Minibinder variants against a Vibrio phage tail tube protein

The starting design is a helical minibinder of 82 residues that lies across the strands of a Vibrio phage tail tube protein.

Target: MSILGIVTIRVNGKAIQSTGGAELDLGGKEREAVVGGGRVLGSKATYKAPNLSVKVAVDANTNFNELQELTDATVDFEADSGHRFLLNRAFRTSTIKISESDGSYNFDMSAYTAEQV

Starting design: SSPAEMLAILDAFARDPDPSKREIAALNLVLYYEAVEEDAEEGGGEEDEEDRAIRAAVERILRENPRVAARFEEVRRERRQQ

Computed backbone of the complex, before any changes:
């Protein structure tokens, strides 16, 4: 995924620096074929919430109290390709784990919608 | 996150004093519920075990949180008009 190089992520306008491996799942409604006897019998709709997983560099401006309480945020994801996505009403989904050895933390979030802009 | 994990987060949000968390719960519960309804309509009303669990969890959360249930219904009305 990474697209890697540099992926720019902003949370409520504040940039955070990915150290690698940002992954955006746009989610949405998926239809799966229900198959029997070699033919399609119908479909099943599955809803999957958008998800953004990122590893972020710790710097002097990192406020972990703010990150732990993140809810109802607007998240802007911009790939090297120039594609931009807006995650609306975002919230943290996993505990934050800080790695002193490589100076980073994990940050996982979901949202109500994820849309290309 | 699996549906079960997300519904646990939304359950906590539905009970939270923060109205923004309750709004997020209502909005997301609608999406899970509508997918289950769509499956039931296409399957002639028969649900699989996963969909039964999702429906049961959504219905429980709404029963226990009337403010979220009210907002849930508003969102469903708005979506039907689109």

All structures and binding effects described here are computed, not measured.

Binder helix 1 gathers M6, I9 and F13 around target F91. Helix 2 runs from there past target Y112 and Y47 to a basic patch of K29, R31 and K44, which acidic binder residues in helix 2, helix 3 and the loop between them engage. Each variant mutates the baseline, the best binder so far, and is compared with it.

1. F13→T changes a helix 1 residue that rests against target F91. Predicted affinity is much lower, and the binder cannot be placed reliably. Threonine is probably too small and polar to cover the target ring.

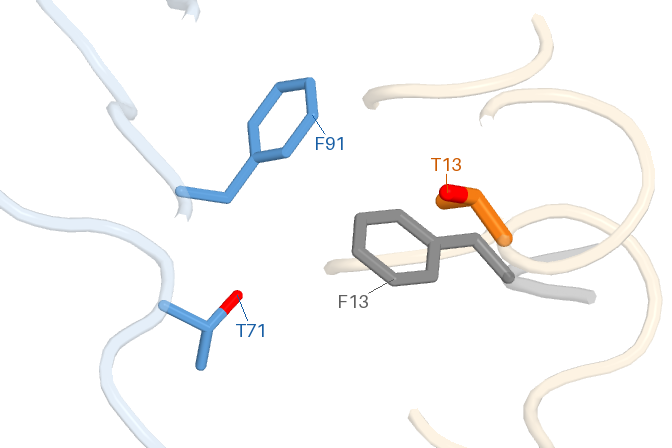
F13→T near target T71 and F91, with the old side chain gray, the new one orange and target residues blue. These views use one predicted model apiece and draw its polar contacts as dashes; the text goes by what most predictions agree on, which may be fewer bonds.

2. L27→M replaces a helix 2 leucine lying against target Y112. Predicted binding is reduced. Methionine keeps that contact and also reaches target R89, but its flexible chain may fit less snugly than branched leucine.

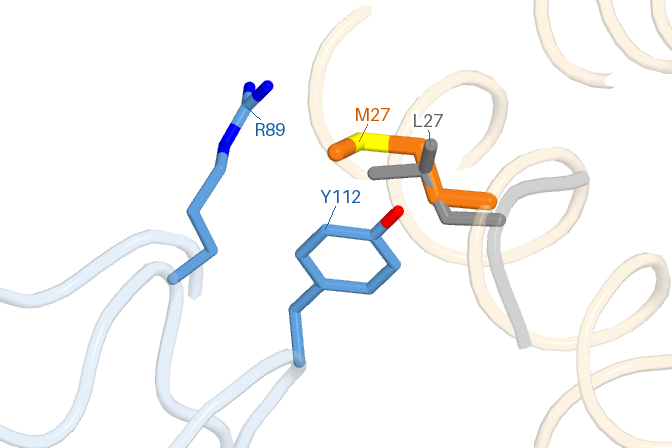
L27→M beside target R89 and Y112.

3. L27→E puts an acid at the same contact with target Y112. Predicted affinity falls sharply. No dependable pose emerges, plausibly because a charge is costly where leucine covered an aromatic ring.

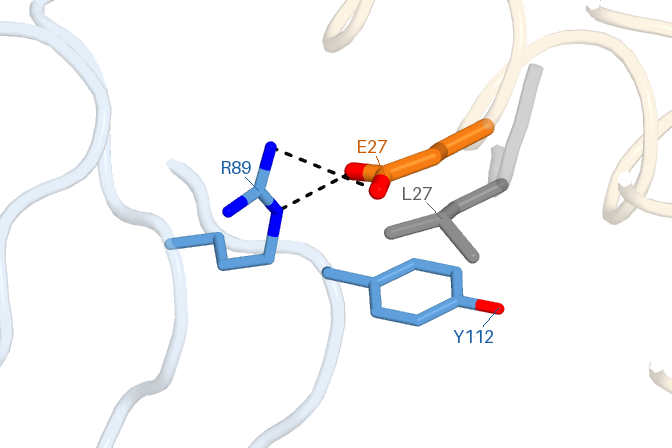
L27→E beside target R89 and Y112.

4. K21→N/N28→G/A35→L alters helix 2, where K21 contacts target T71, N28 grazes target Y47, F91, A111 and Y112, and A35 just reaches target A45 and Y47. Predicted binding is greatly reduced, and the pose is uncertain. Glycine might loosen the helix or leucine crowd the interface, but the effects cannot be separated.

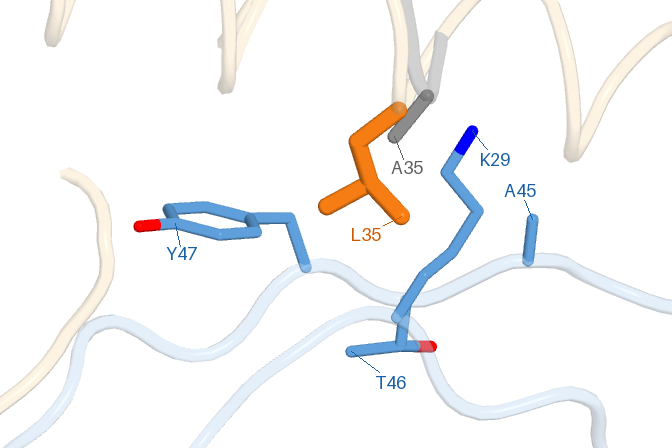
A35→L, overlaid on the baseline pose, with target K29, A45, T46 and Y47.

5. D39→Y replaces a helix 2 aspartate that forms a salt bridge with target K44 and a hydrogen bond to the backbone of target A45. Predicted binding is essentially unchanged, so the baseline stays. Tyrosine lies against target S43 and K44, and its broad ring may offset the lost polar bonds.

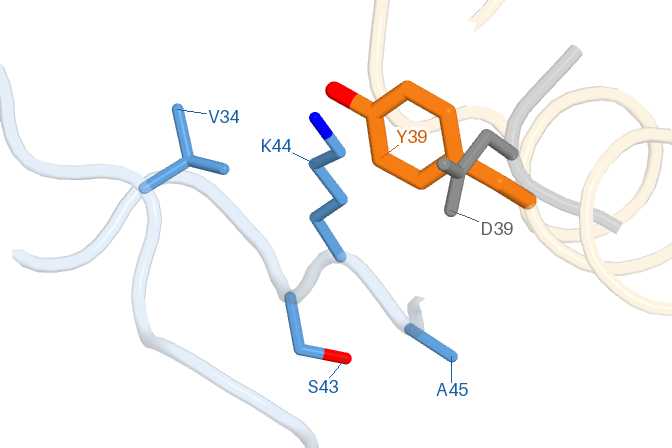
D39→Y with target V34, S43, K44 and A45.

6. E38→Y/E42→N/E50→D changes the acids facing the basic patch. E38 pairs with target K29 and R31, E42 with target R31 and S43, and E50 with target K44. Predicted affinity is far lower, with no reliable placement. Lost charge complementarity is a likely cause, though no mutation is tested alone.

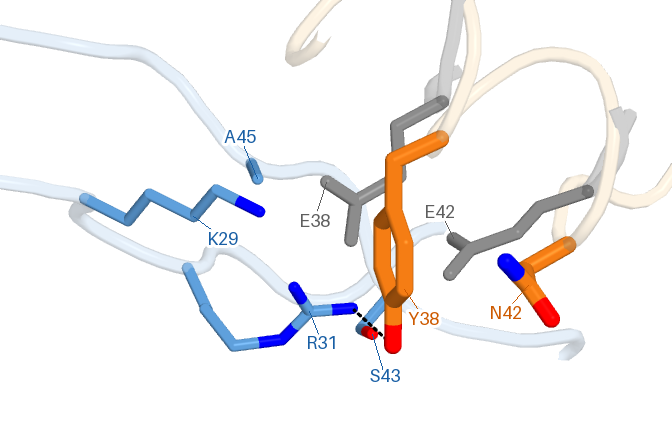
E38→Y/E42→N with target K29, R31, S43 and A45.

7. D51→F replaces a helix 3 aspartate paired with target K44. Predicted binding drops steeply, and the binder's position is unresolved. Phenylalanine cannot form the salt bridge and probably suits these charged surroundings poorly.

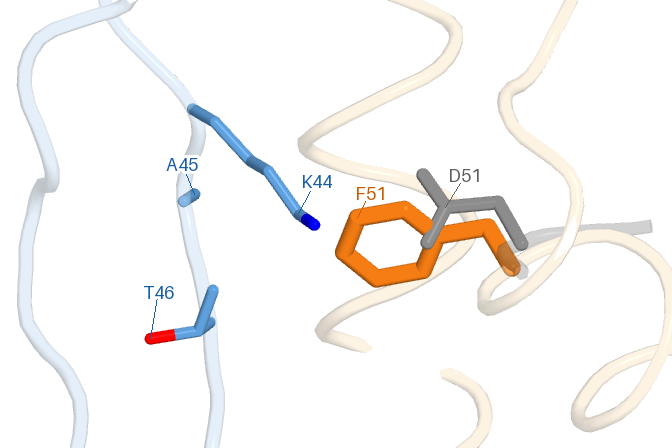
D51→F with target K44, A45 and T46.

8. L27→V/N28→F/D39→I changes the leucine against target Y112, its lightly engaged neighbor, and the aspartate bonded to target K44 and A45. Predicted affinity is much lower. V27 still meets Y112, F28 presses against target F91, A111 and Y112, and I39 meets target K29 and A45. Binder E23 and I24 gain contact with target R89, but binder K21, E38 and D51 lose target T71, R31 and K44, respectively. The added bulk at 28 may shift the helix, although any of the mutations could contribute.

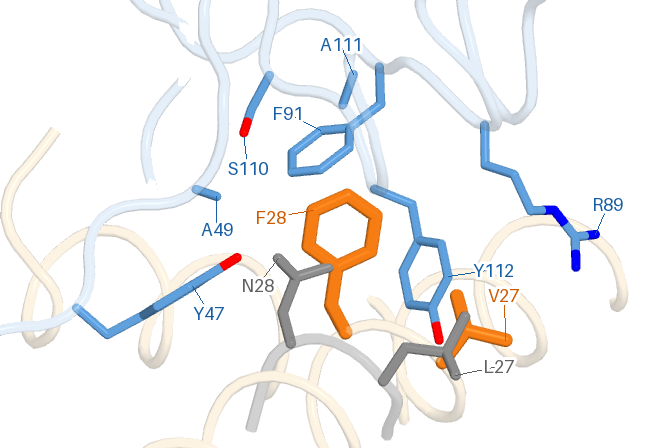
L27→V/N28→F with target residues including Y47, R89, F91, A111 and Y112.

9. N28→S shortens the helix 2 residue that skims target Y47, F91, A111 and Y112. Predicted binding is improved, and this variant becomes the baseline. Serine only brushes Y112, while binder I24 gains contact with target R89. A smaller side chain may let the helix settle more comfortably.

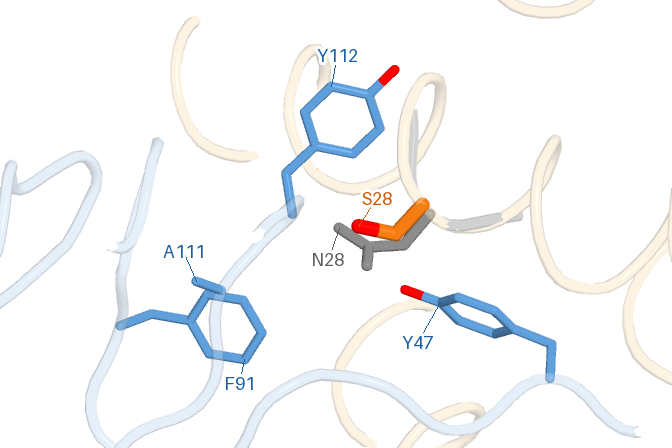
N28→S with target Y47, F91, A111 and Y112.

10. F13→L swaps the ring against target F91 for an aliphatic side chain. The result is much lower predicted affinity. Leucine still touches F91, but hydrogen bonds from binder S20 to target D72 and from binder E42 to target S43 disappear. Together with variant 1, this suggests that the site needs phenylalanine's size or flat shape.

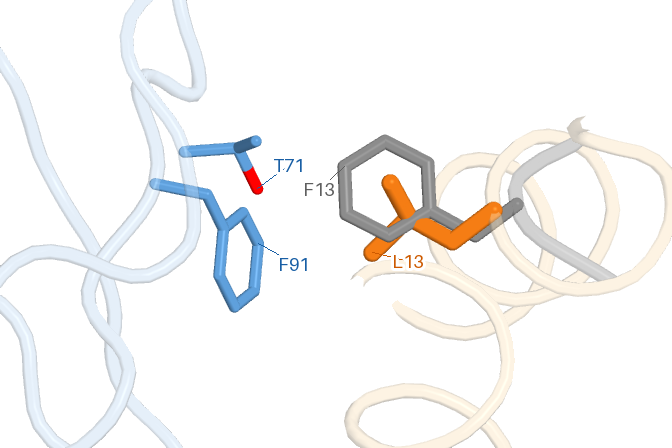
F13→L near target T71 and F91.

11. D39→N neutralizes the aspartate that engages target K44 and the A45 backbone. Predicted affinity is higher, and N39 joins S28 in the baseline. Asparagine gives up the salt bridge but keeps the packing and the backbone hydrogen bond. With binder D48, E50 and D51 already around K44, a neutral amide may ease repulsion among the acids or cost less to bury.

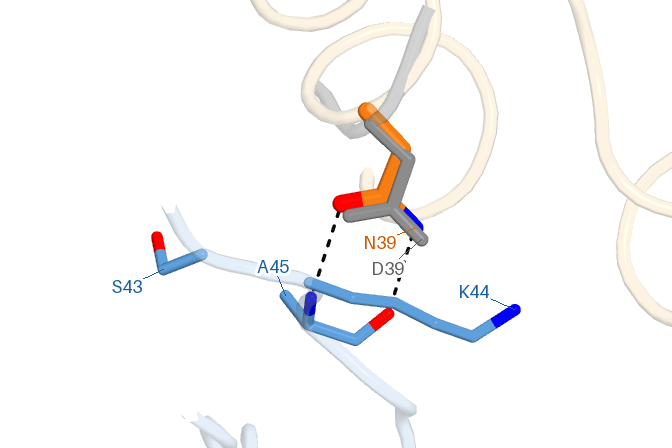
D39→N with target S43, K44 and A45.

12. D48→Q removes the charge from a loop residue paired with target K44. Predicted binding is reduced. Glutamine finds no lasting target contact, and a salt bridge gained between binder E42 and target R31 apparently fails to compensate. This loop probably depends on charge to hold the lysine.

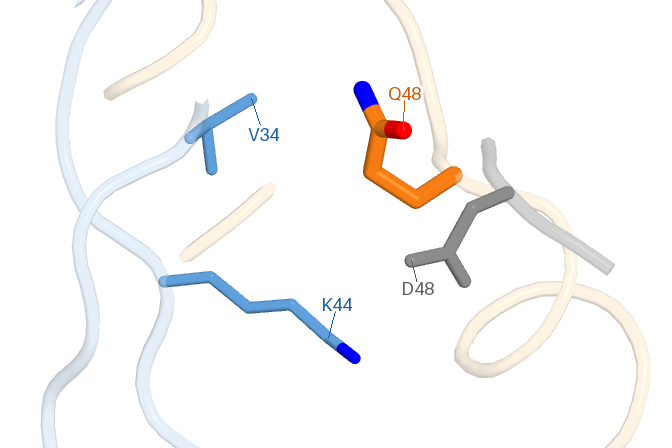
D48→Q with target V34 and K44.

13. K21→A/E38→I/D48→E changes the lysine against target T71, the glutamate bridging target K29 and R31, and the loop acid at target K44. Predicted affinity is far lower. A21 scarcely reaches T71, I38 makes only nonpolar contact with target K29 and A45, and E48 retains the K44 salt bridge. Losses at 21 and 38 seem the likelier causes, but neither is isolated.

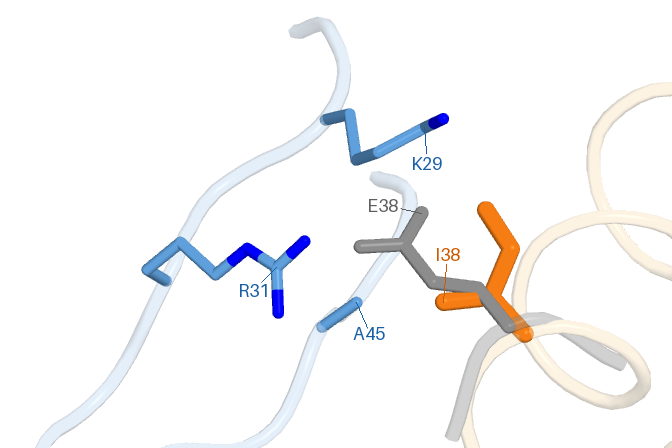
E38→I with target K29, R31 and A45.

14. N39→M replaces the amide that sits against target K44 and bonds to the A45 backbone. Predicted binding is strongly reduced. Methionine lies along target S43 and K44 without that hydrogen bond. Tyrosine also lacked it in variant 5, so a thin, flexible chain may compensate less well than a ring.

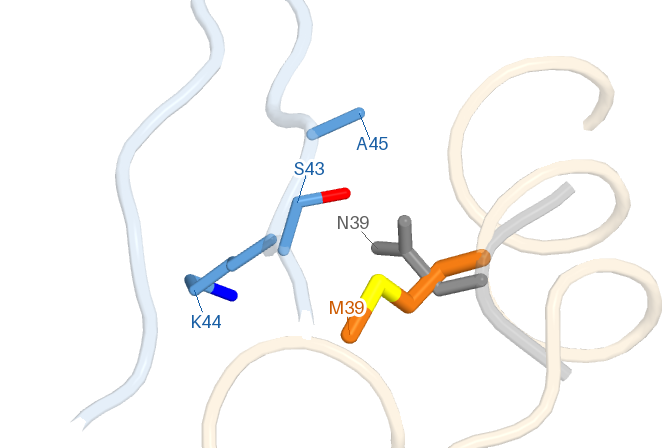
N39→M with target S43, K44 and A45.

15. Y32→L changes a helix 2 tyrosine resting on target Y47. Predicted affinity declines greatly. Leucine still meets Y47, but binder M6 loses contact with target S110. The larger aromatic side chain may help set the binder's angle on the strands.

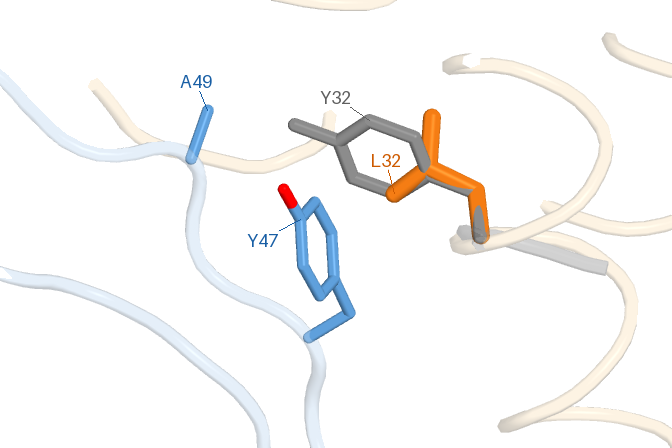
Y32→L with target Y47 and A49.

16. L27→E is now made on the S28/N39 baseline, where the leucine touches target R89 as well as Y112. Predicted binding is greatly reduced. Glutamate contacts both and forms a salt bridge with R89, as does binder E23. These ion pairs apparently cannot repay the cost of stripping water from an acid beside the ring.

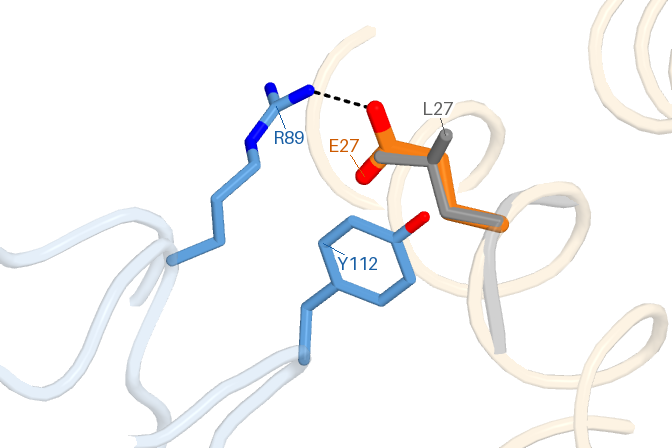
L27→E with target R89 and Y112.

17. L27→F substitutes a ring for that same leucine at target R89 and Y112. Predicted affinity is much lower. Phenylalanine keeps only Y112, while binder I24 loses target D72 and binder L31 loses Y112. The bulkier residue probably props its neighbors away from the surface.

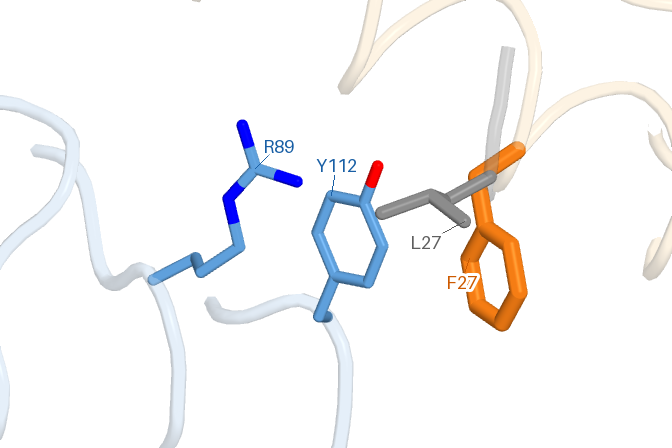
L27→F with target R89 and Y112.

18. E23→D/L31→P/A35→V alters helix 2, where E23 grazes target R89, L31 lies against target Y47 and Y112, and A35 lightly meets target A45 and Y47. Predicted binding is improved, and all three mutations enter the baseline. D23 forms a salt bridge with R89, P31 keeps only Y47, and V35 nestles against target K29, A45 and Y47. Binder R79, in helix 4, gains a hydrogen bond to Y112. The new polar bonds and fuller packing may explain the gain, but no single mutation can be credited. Proline usually strains a helix and may merely be tolerated.

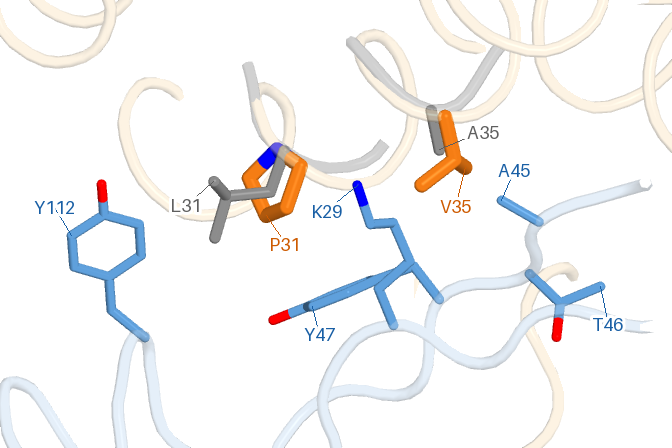
L31→P/A35→V with target K29, A45, T46, Y47 and Y112.

Variant 18 is the best design overall, carrying E23→D/N28→S/L31→P/A35→V/D39→N. Its predicted affinity is much higher than that of the starting design, and its interface is modelled with confidence.

Final design: SSPAEMLAILDAFARDPDPSKRDIAALSLVPYYEVVEENAEEGGGEEDEEDRAIRAAVERILRENPRVAARFEEVRRERRQQ

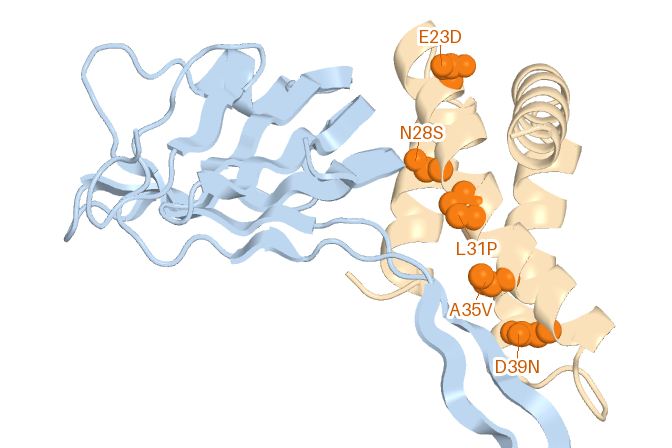
The final complex, with the target pale blue, the binder pale orange and side chains that differ from the start as orange spheres.

The predictions favor a binder that covers the target's aromatic residues with closely fitting side chains: phenylalanine at 13 against target F91, leucine at 27 against target Y112 and R89, and tyrosine at 32 against target Y47. They prefer a small serine at 28 and, at 39, a neutral amide that bonds to the target A45 backbone. At the basic patch they favor acids at 48 and 51 for target K44, and probably also at 38, 42 and 50, which change only in combinations. Binder D23, P31 and V35 are supported as a set.

The predictions argue against trimming the rings at 13 or 32, neutralizing 48 or 51, and placing a charged, bulkier or more flexible residue at 27, even when it adds a contact.